# Mutations in a minibinder directed at FlgN

The target is the flagellar protein FlgN from a Syntrophomonadaceae bacterium. The site runs along its helices, where leucines and isoleucines lie among charged and polar residues. All structures and binding effects are computed rather than measured, and may be mistaken.

Target sequence: MEAILREFIQVMDKQNQTLDQIFDLGEQKQHAIIVGQLKELDSLIQKEAGLVTNLEKLESQRFKLQQQLDVHDCTALEMVEWAGREYPQLQGEFEETINRLSYNLTRLKAINNHNNELIEQSLQYIESVQAILNGDIAGTYSDKGSPVDEKSGRQINLLDTRA

Starting binder: MSRRRFDDDDDDEDEELEEEIKEALEVLRRLEFKLAPFRKKGPEDLSPEEQLAFAKLVILVRQMALNIKFQRVFGRRLRFFIDVDDDDDDD

Structure prediction before any mutation:
Amino acid sequence: MEAILREFIQVMDKQNQTLDQIFDLGEQKQHAIIVGQLKELDSLIQKEAGLVTNLEKLESQRFKLQQQLDVHDCTALEMVEWAGREYPQLQGEFEETINRLSYNLTRLKAINNHNNELIEQSLQYIESVQAILNGDIAGTYSDKGSPVDEKSGRQINLLDTRA
Amino acid sequence: MSRRRFDDDDDDEDEELEEEIKEALEVLRRLEFKLAPFRKKGPEDLSPEEQLAFAKLVILVRQMALNIKFQRVFGRRLRFFIDVDDDDDDD
Repeated sequence: MEAILREFIQVMDKQNQTLDQIFDLGEQKQHAIIVGQLKELDSLIQKEAGLVTNLEKLESQRFKLQQQLDVHDCTALEMVEWAGREYPQLQGEFEETINRLSYNLTRLKAINNHNNELIEQSLQYIESVQAILNGDIAGTYSDKGSPVDEKSGRQINLLDTRA
Repeated sequence: MSRRRFDDDDDDEDEELEEEIKEALEVLRRLEFKLAPFRKKGPEDLSPEEQLAFAKLVILVRQMALNIKFQRVFGRRLRFFIDVDDDDDDD
């Protein structure tokens, strides 16, 4: 039982490490947006997808270990209290690890919700602009350097969230 | 922090999660709809401006799909880690 709890803590530590990398990629994505490097941004998103897949695998392992500990009906706070009673030598490490994981997942959820809103706003802008510029798709634009040819209406900073 | 049990009974947070995923899927469908004309034209028929818009739309699709994957994997499990009662504005 103690060995299973140690492995549970280790899996959560790995989840925290994976989340740290996801947050580091988030900073790099913001930089790539600022400098307009779409290839770099796409590469960073693909790296993030790999990290999210790893996080999914670790979550499956964490859940399985939680079931082996027979504590699957309780919250993180209740598990910390349980660990303090049953394995007091591990309580400090367990509490620190699970509190950090709780903070990191809450942070990622908030970032994810904000990103969903920004993506939807970008889409609404694209939809509004294209409804106005419907003729450009039909080839009605000038073949010369007209103001429409400057491409200002549909391509301005679609990925620039500035946030 | 409040104590929380995960179960299959009606829960406002289960409904909230399902609605969040549904909204995100709708945004993803709208993004795919905007991509469709670019795919049908083929790459040699896209102007440089259209190629840039297409690249940006592809990036938005990929980011949205990843966000949905996170929501599906962690949505119910976040209740174990997060005290959602502090976020309900009941307090």

The 91-residue binder approaches with two helices. Each step mutates the reference, meaning the best design so far, and is compared with it.

## Lys34 to Leu

Lys34, in the binder's first helix, rests against target Glu127. The bottom line is that predicted binding is about the same, so the reference stands. Leucine meets target Leu123 and Ile126 instead, apparently an even trade.

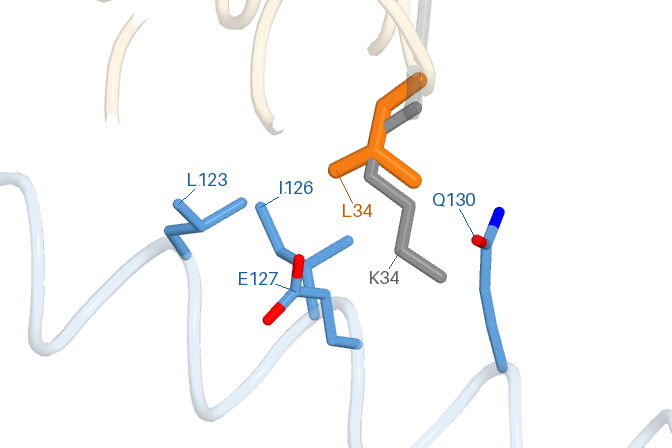
Lys34 to Leu near target Leu123, Ile126 and Glu127, with the old side chain gray, the new one orange and target residues blue. Throughout, dashed lines are the polar contacts of just the one model drawn; a bond that most other predictions lack is treated as absent in the text.

## Leu31 to Met

A turn earlier, binder Leu31 contacts target Leu123. The modelled outcome for engagement of the target is a loss, and leucine stays. Methionine still reaches Leu123, but binder Arg30 no longer does, so the more flexible side chain may unsettle local packing.

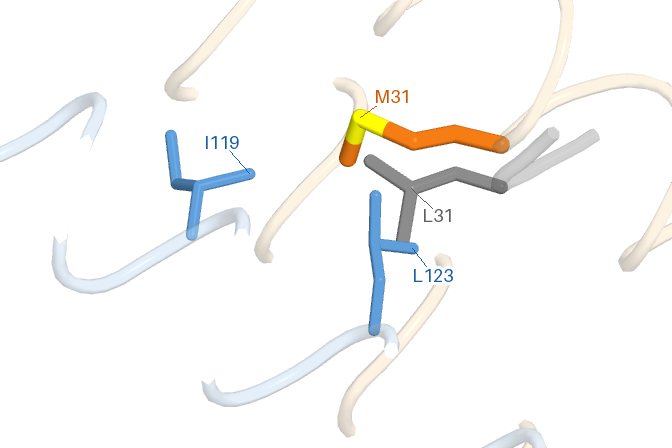
Leu31 to Met near target Ile119 and Leu123.

## Ala53 to Phe, Leu60 to Tyr and Asn67 to Ser

In the binder's second helix, Ala53 has no steady partner, Leu60 touches target Ile119 and Leu159, and Asn67 lies against target Asn112 and Asn116, hydrogen-bonding to the latter. Introduced together, these mutations are a predicted improvement and become the reference.

The pose shifts. Phe53 reaches target Ile126, Tyr60 packs against target Leu41 and Ile119 and hydrogen-bonds to Ser122, and Ser67 retains the bond to Asn116. Added aromatic burial plausibly helps, though no single mutation can be credited.

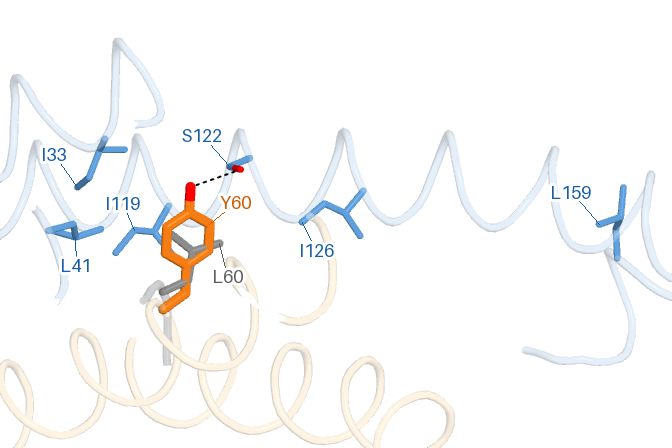
Leu60 to Tyr near target Leu41, Ile119 and Ser122.

## Glu20 to Lys

Glu20, in the binder's first helix, forms a salt bridge with target Lys109. Under the mutation, predicted affinity falls sharply, and glutamate stays. Lys20 finds no lasting partner, and the binder shifts, losing first-helix contacts with target Leu123 and Glu127. Replacing attraction with repulsion is the likely cause.

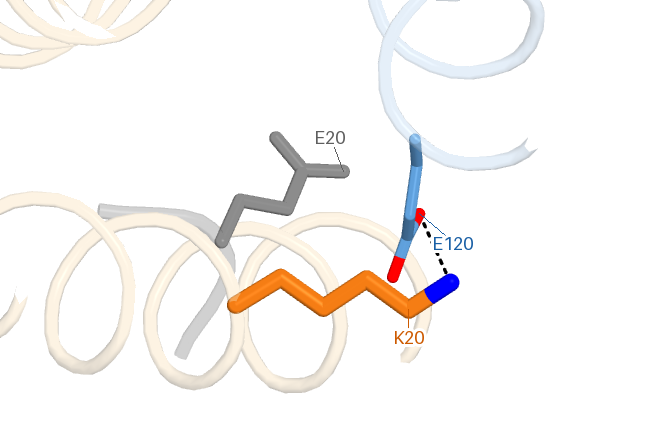
Glu20 to Lys near target Glu120, with the old binder overlaid on the new pose.

## Phe74 to Arg

Phe74, late in the binder's second helix, leans on target Leu55. The affinity prediction comes back far lower, and the mutation is dropped. The variant cannot be placed reliably, perhaps because a charge is costly to bury against leucine.

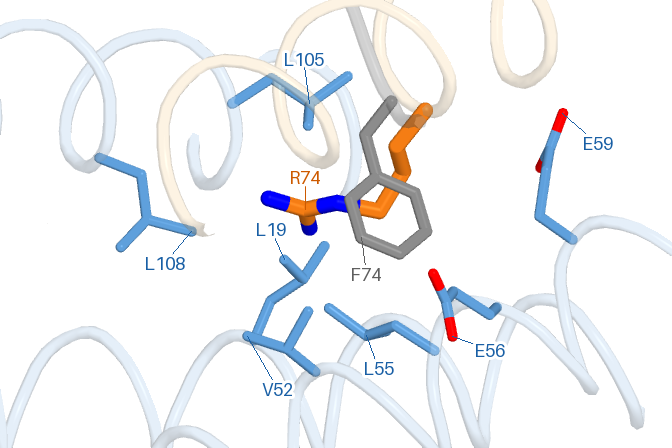
Phe74 to Arg, overlaid on the reference pose near target Leu55, Leu105 and Leu108.

## Met64 to Trp, Phe80 to Lys and Asp89 to Arg

Binder Met64 contacts target Asn116 and Ile119, Phe80 only grazes target Asp73 and Thr75, and Asp89, in the binder's tail, has no steady partner. Were the binder to take on all three, the expected result would be weaker binding, so none is kept.

Trp64 and Arg89 make no lasting contact, Lys80 brushes target Thr75, and the shifted pose breaks the salt bridge to target Lys109. Tryptophan may be too bulky here, but its effect is not isolated.

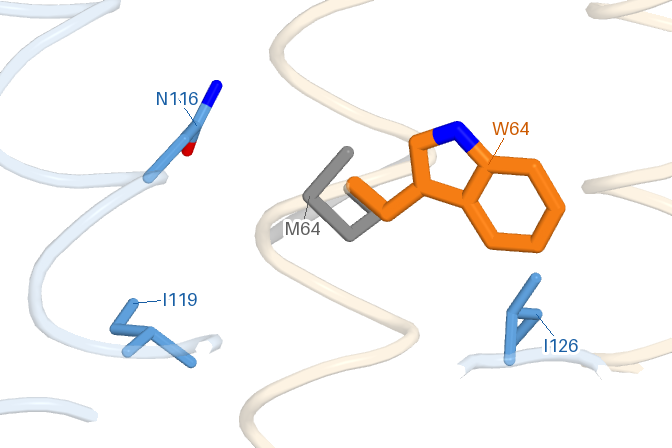
Met64 to Trp near target Asn116 and Ile119.

## Val27 to Leu

Val27, in the binder's first helix, touches target Glu120. On balance, predicted binding improves, and the variant becomes the reference. Leu27 adds target Asn116, while binder Leu31 gains target Ile119. Leucine's modest extra reach and greater helix propensity may both contribute.

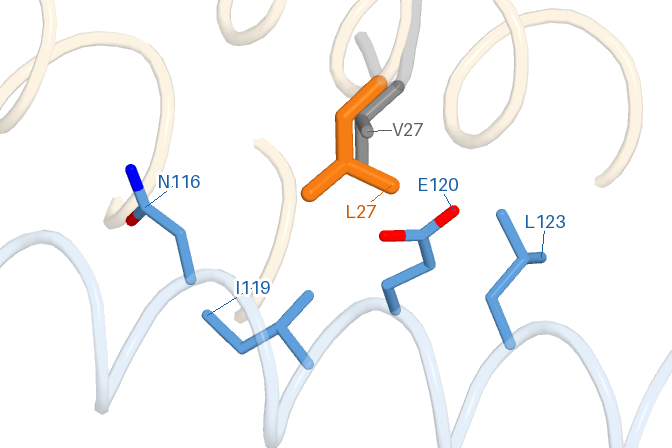
Val27 to Leu near target Asn116, Ile119 and Glu120.

## Arg62 to Lys

Arg62, midway along the binder's second helix, pairs with target Asp42. The computed outcome for engagement is essentially no change, and arginine stays. Lysine preserves the salt bridge and also touches target Ile45, suggesting that either positive side chain serves.

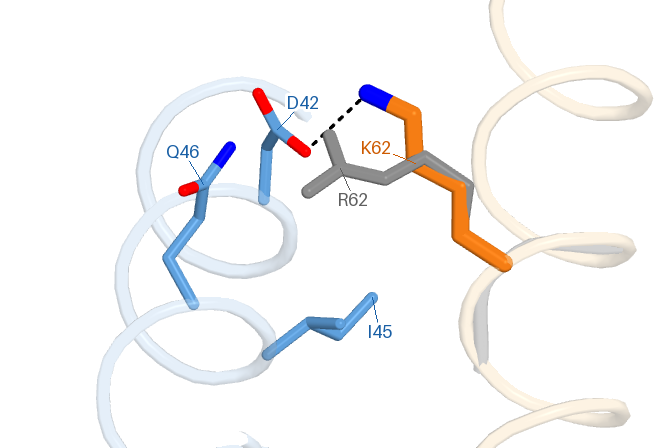
Arg62 to Lys near target Asp42 and Ile45.

## Arg62 to Tyr

The same binder arginine, paired with target Asp42, now becomes aromatic. Introduced here, tyrosine is a major predicted setback and is discarded. No dependable pose emerges. Unlike lysine, tyrosine cannot form the salt bridge, which probably matters, although its rigid ring may also fit poorly.

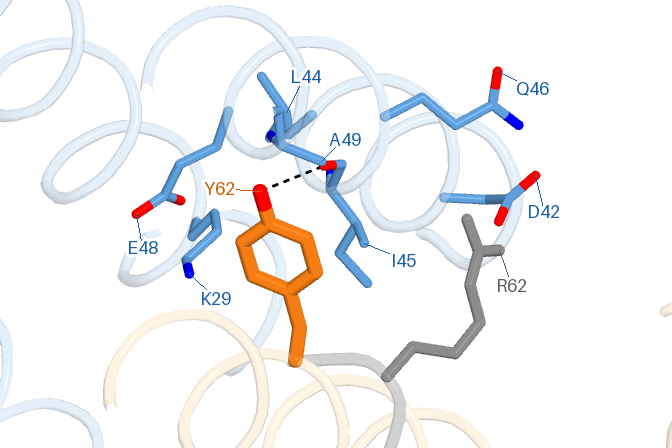
Arg62 to Tyr near target Asp42, Ile45 and Gln46.

## Leu27 to Ile, Arg30 to Tyr and Gln63 to Trp

Binder Leu27 contacts target Asn116 and Glu120, while Arg30 bridges to target Glu120 and Glu127 and touches Leu123. Binder Gln63 hydrogen-bonds to target Lys29 and lies against Ile45 and Ile119. Under these mutations, modelled affinity drops steeply, and the reference stands.

Trp63 gains contacts with target Ile33, Asn115 and Asn116, but the pose moves, leaving Ile27 disengaged and Tyr30 just brushing target Leu133. The lost salt bridges and crowding by tryptophan are both possible causes.

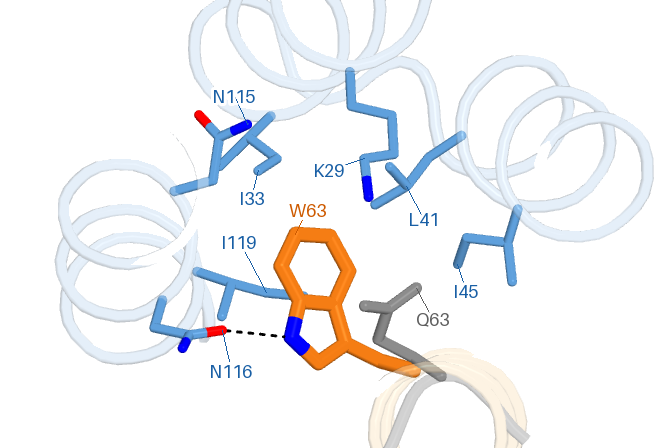
Gln63 to Trp near target Lys29, Ile33, Asn116 and Ile119.

## Lys56 to Trp

Lys56, in the binder's second helix, rests on target Leu38 and Ile126. The prediction flags affinity as lower, so lysine stays. Tryptophan also reaches target Ile33, Ile119, Ser122 and Leu123, yet binder Leu27 and Arg30 lose target Glu120 as the pose shifts. The ring seems to win its contacts by displacing the first helix.

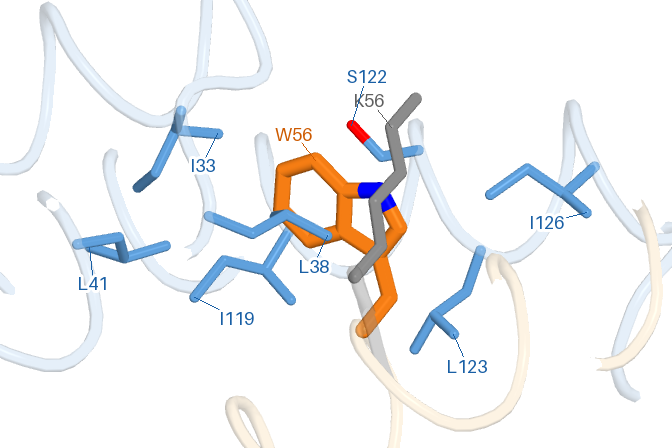
Lys56 to Trp near target Leu38, Ile119, Leu123 and Ile126.

## Phe74 to Lys, Phe81 to Leu and Val84 to Phe

In the current reference, binder Phe74 and the loop residue Val84 touch target Leu105. Binder Phe81 occupies a pocket that includes target Phe8, Met79 and Ile98, with a backbone hydrogen bond to Ala76. Were the binder to adopt all three, predicted binding would suffer badly, so they are set aside.

The model gives no trustworthy pose. A charge at position 74 echoes the arginine result, but the other two mutations may share the blame.

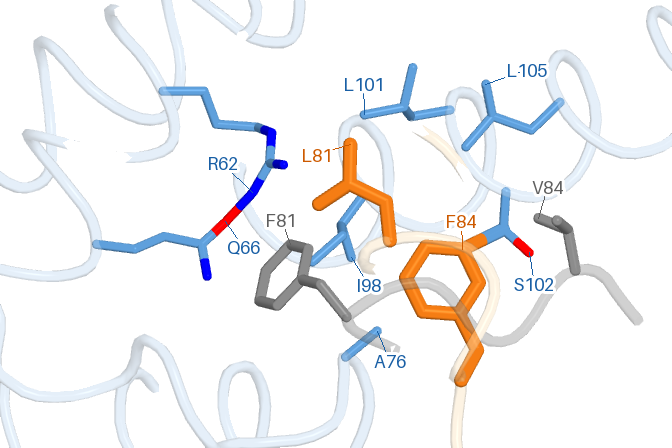
Phe81 to Leu and Val84 to Phe near target Ala76, Ile98 and Leu105.

## Arg77 to Leu

Arg77, late in the binder's second helix, contacts target Phe63. The bottom line is better predicted binding, making this variant the reference. Leu77 settles against target Leu55, Glu59 and Leu105, where a nonpolar side chain is probably easier to bury. Farther off, binder Glu16 gains a salt bridge to target Lys109, and binder Glu20 a hydrogen bond to target Asn113.

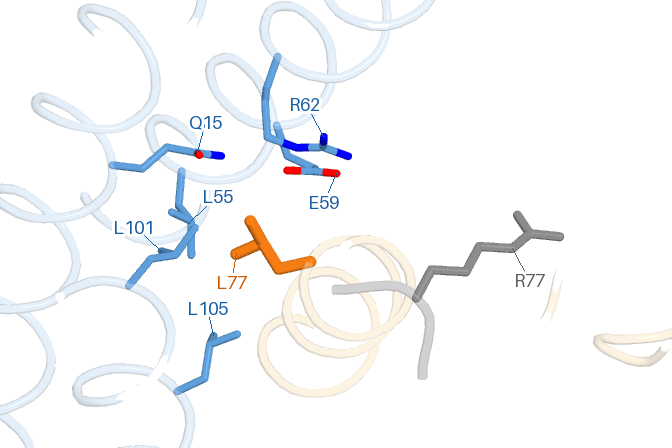
Arg77 to Leu near target Leu55, Glu59 and Leu105, with the old binder overlaid on the new pose.

## Leu27 to Tyr

Binder Leu27 now lies against target Ile119 and Glu120. The predicted outcome for engagement is a large loss, and leucine stays. Tyr27 touches target Leu123 instead, and the displaced binder gives up the links from its Glu16 to target Lys109 and its Glu20 to target Asn113. The ring appears too large for a space that suits leucine.

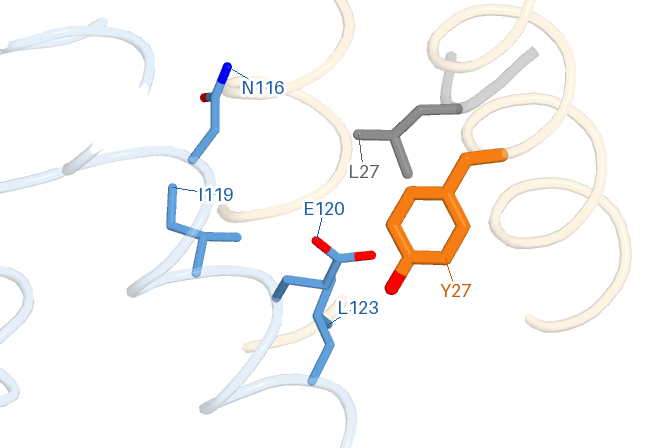
Leu27 to Tyr near target Ile119, Glu120 and Leu123.

## Gln63 to Asp

Binder Gln63 hydrogen-bonds to target Lys29 and touches Ile45 and Ile119. Introduced into this binder, aspartate is predicted to be roughly neutral, so glutamine stays. Asp63 forms a salt bridge with Lys29 but sits near target Glu48, whose repulsion may cancel the benefit.

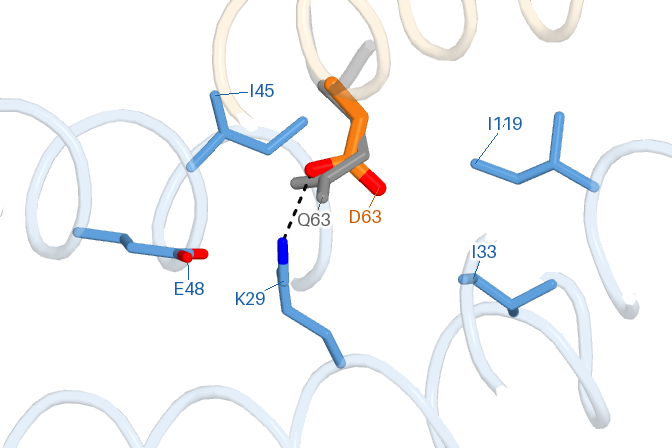
Gln63 to Asp near target Lys29, Ile45 and Glu48.

## What the target favors

The best design carries Val27 to Leu, Ala53 to Phe, Leu60 to Tyr, Asn67 to Ser and Arg77 to Leu. Its modelled interface is confident, and it is predicted to bind far better than the starting binder.

Final binder: MSRRRFDDDDDDEDEELEEEIKEALELLRRLEFKLAPFRKKGPEDLSPEEQLFFAKLVIYVRQMALSIKFQRVFGRLLRFFIDVDDDDDDD

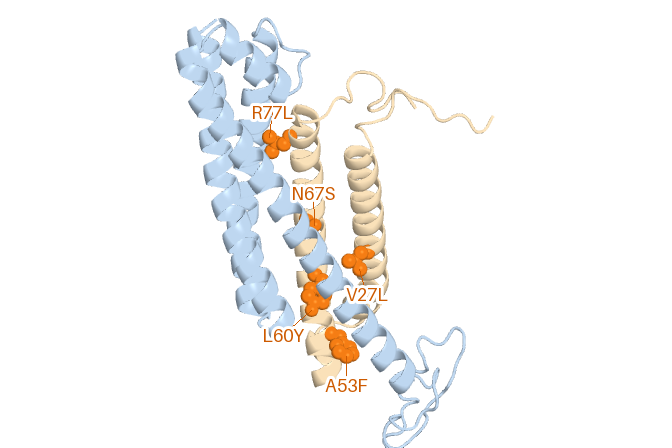
The final complex, with the target pale blue, the binder pale orange and side chains that differ from the start as orange spheres.

The predictions favor nonpolar packing along both binder helices. Leucines at binder positions 27 and 31 suit target Ile119, and the binder's Phe74 and Leu77 cover the patch around target Leu55 and Leu105. Binder Phe53, Tyr60 and Ser67 are favored as a set. Binder Phe70, Phe80 and Phe81 also pack extensively, though none is tested alone.

Complementary charges flank this packing: binder glutamates at 16 and 20 face target Lys109, binder Arg30 faces target Glu120 and Glu127, and arginine or lysine at binder position 62 faces target Asp42. Binder position 34 accepts lysine or leucine, and 63 glutamine or aspartate.

The models disfavor a positive charge at binder position 20 or 74, methionine at 31, tyrosine at 27 or 62, and tryptophan at 56. Extra bulk appears worthwhile only where it leaves both helices seated and their charge pairs intact.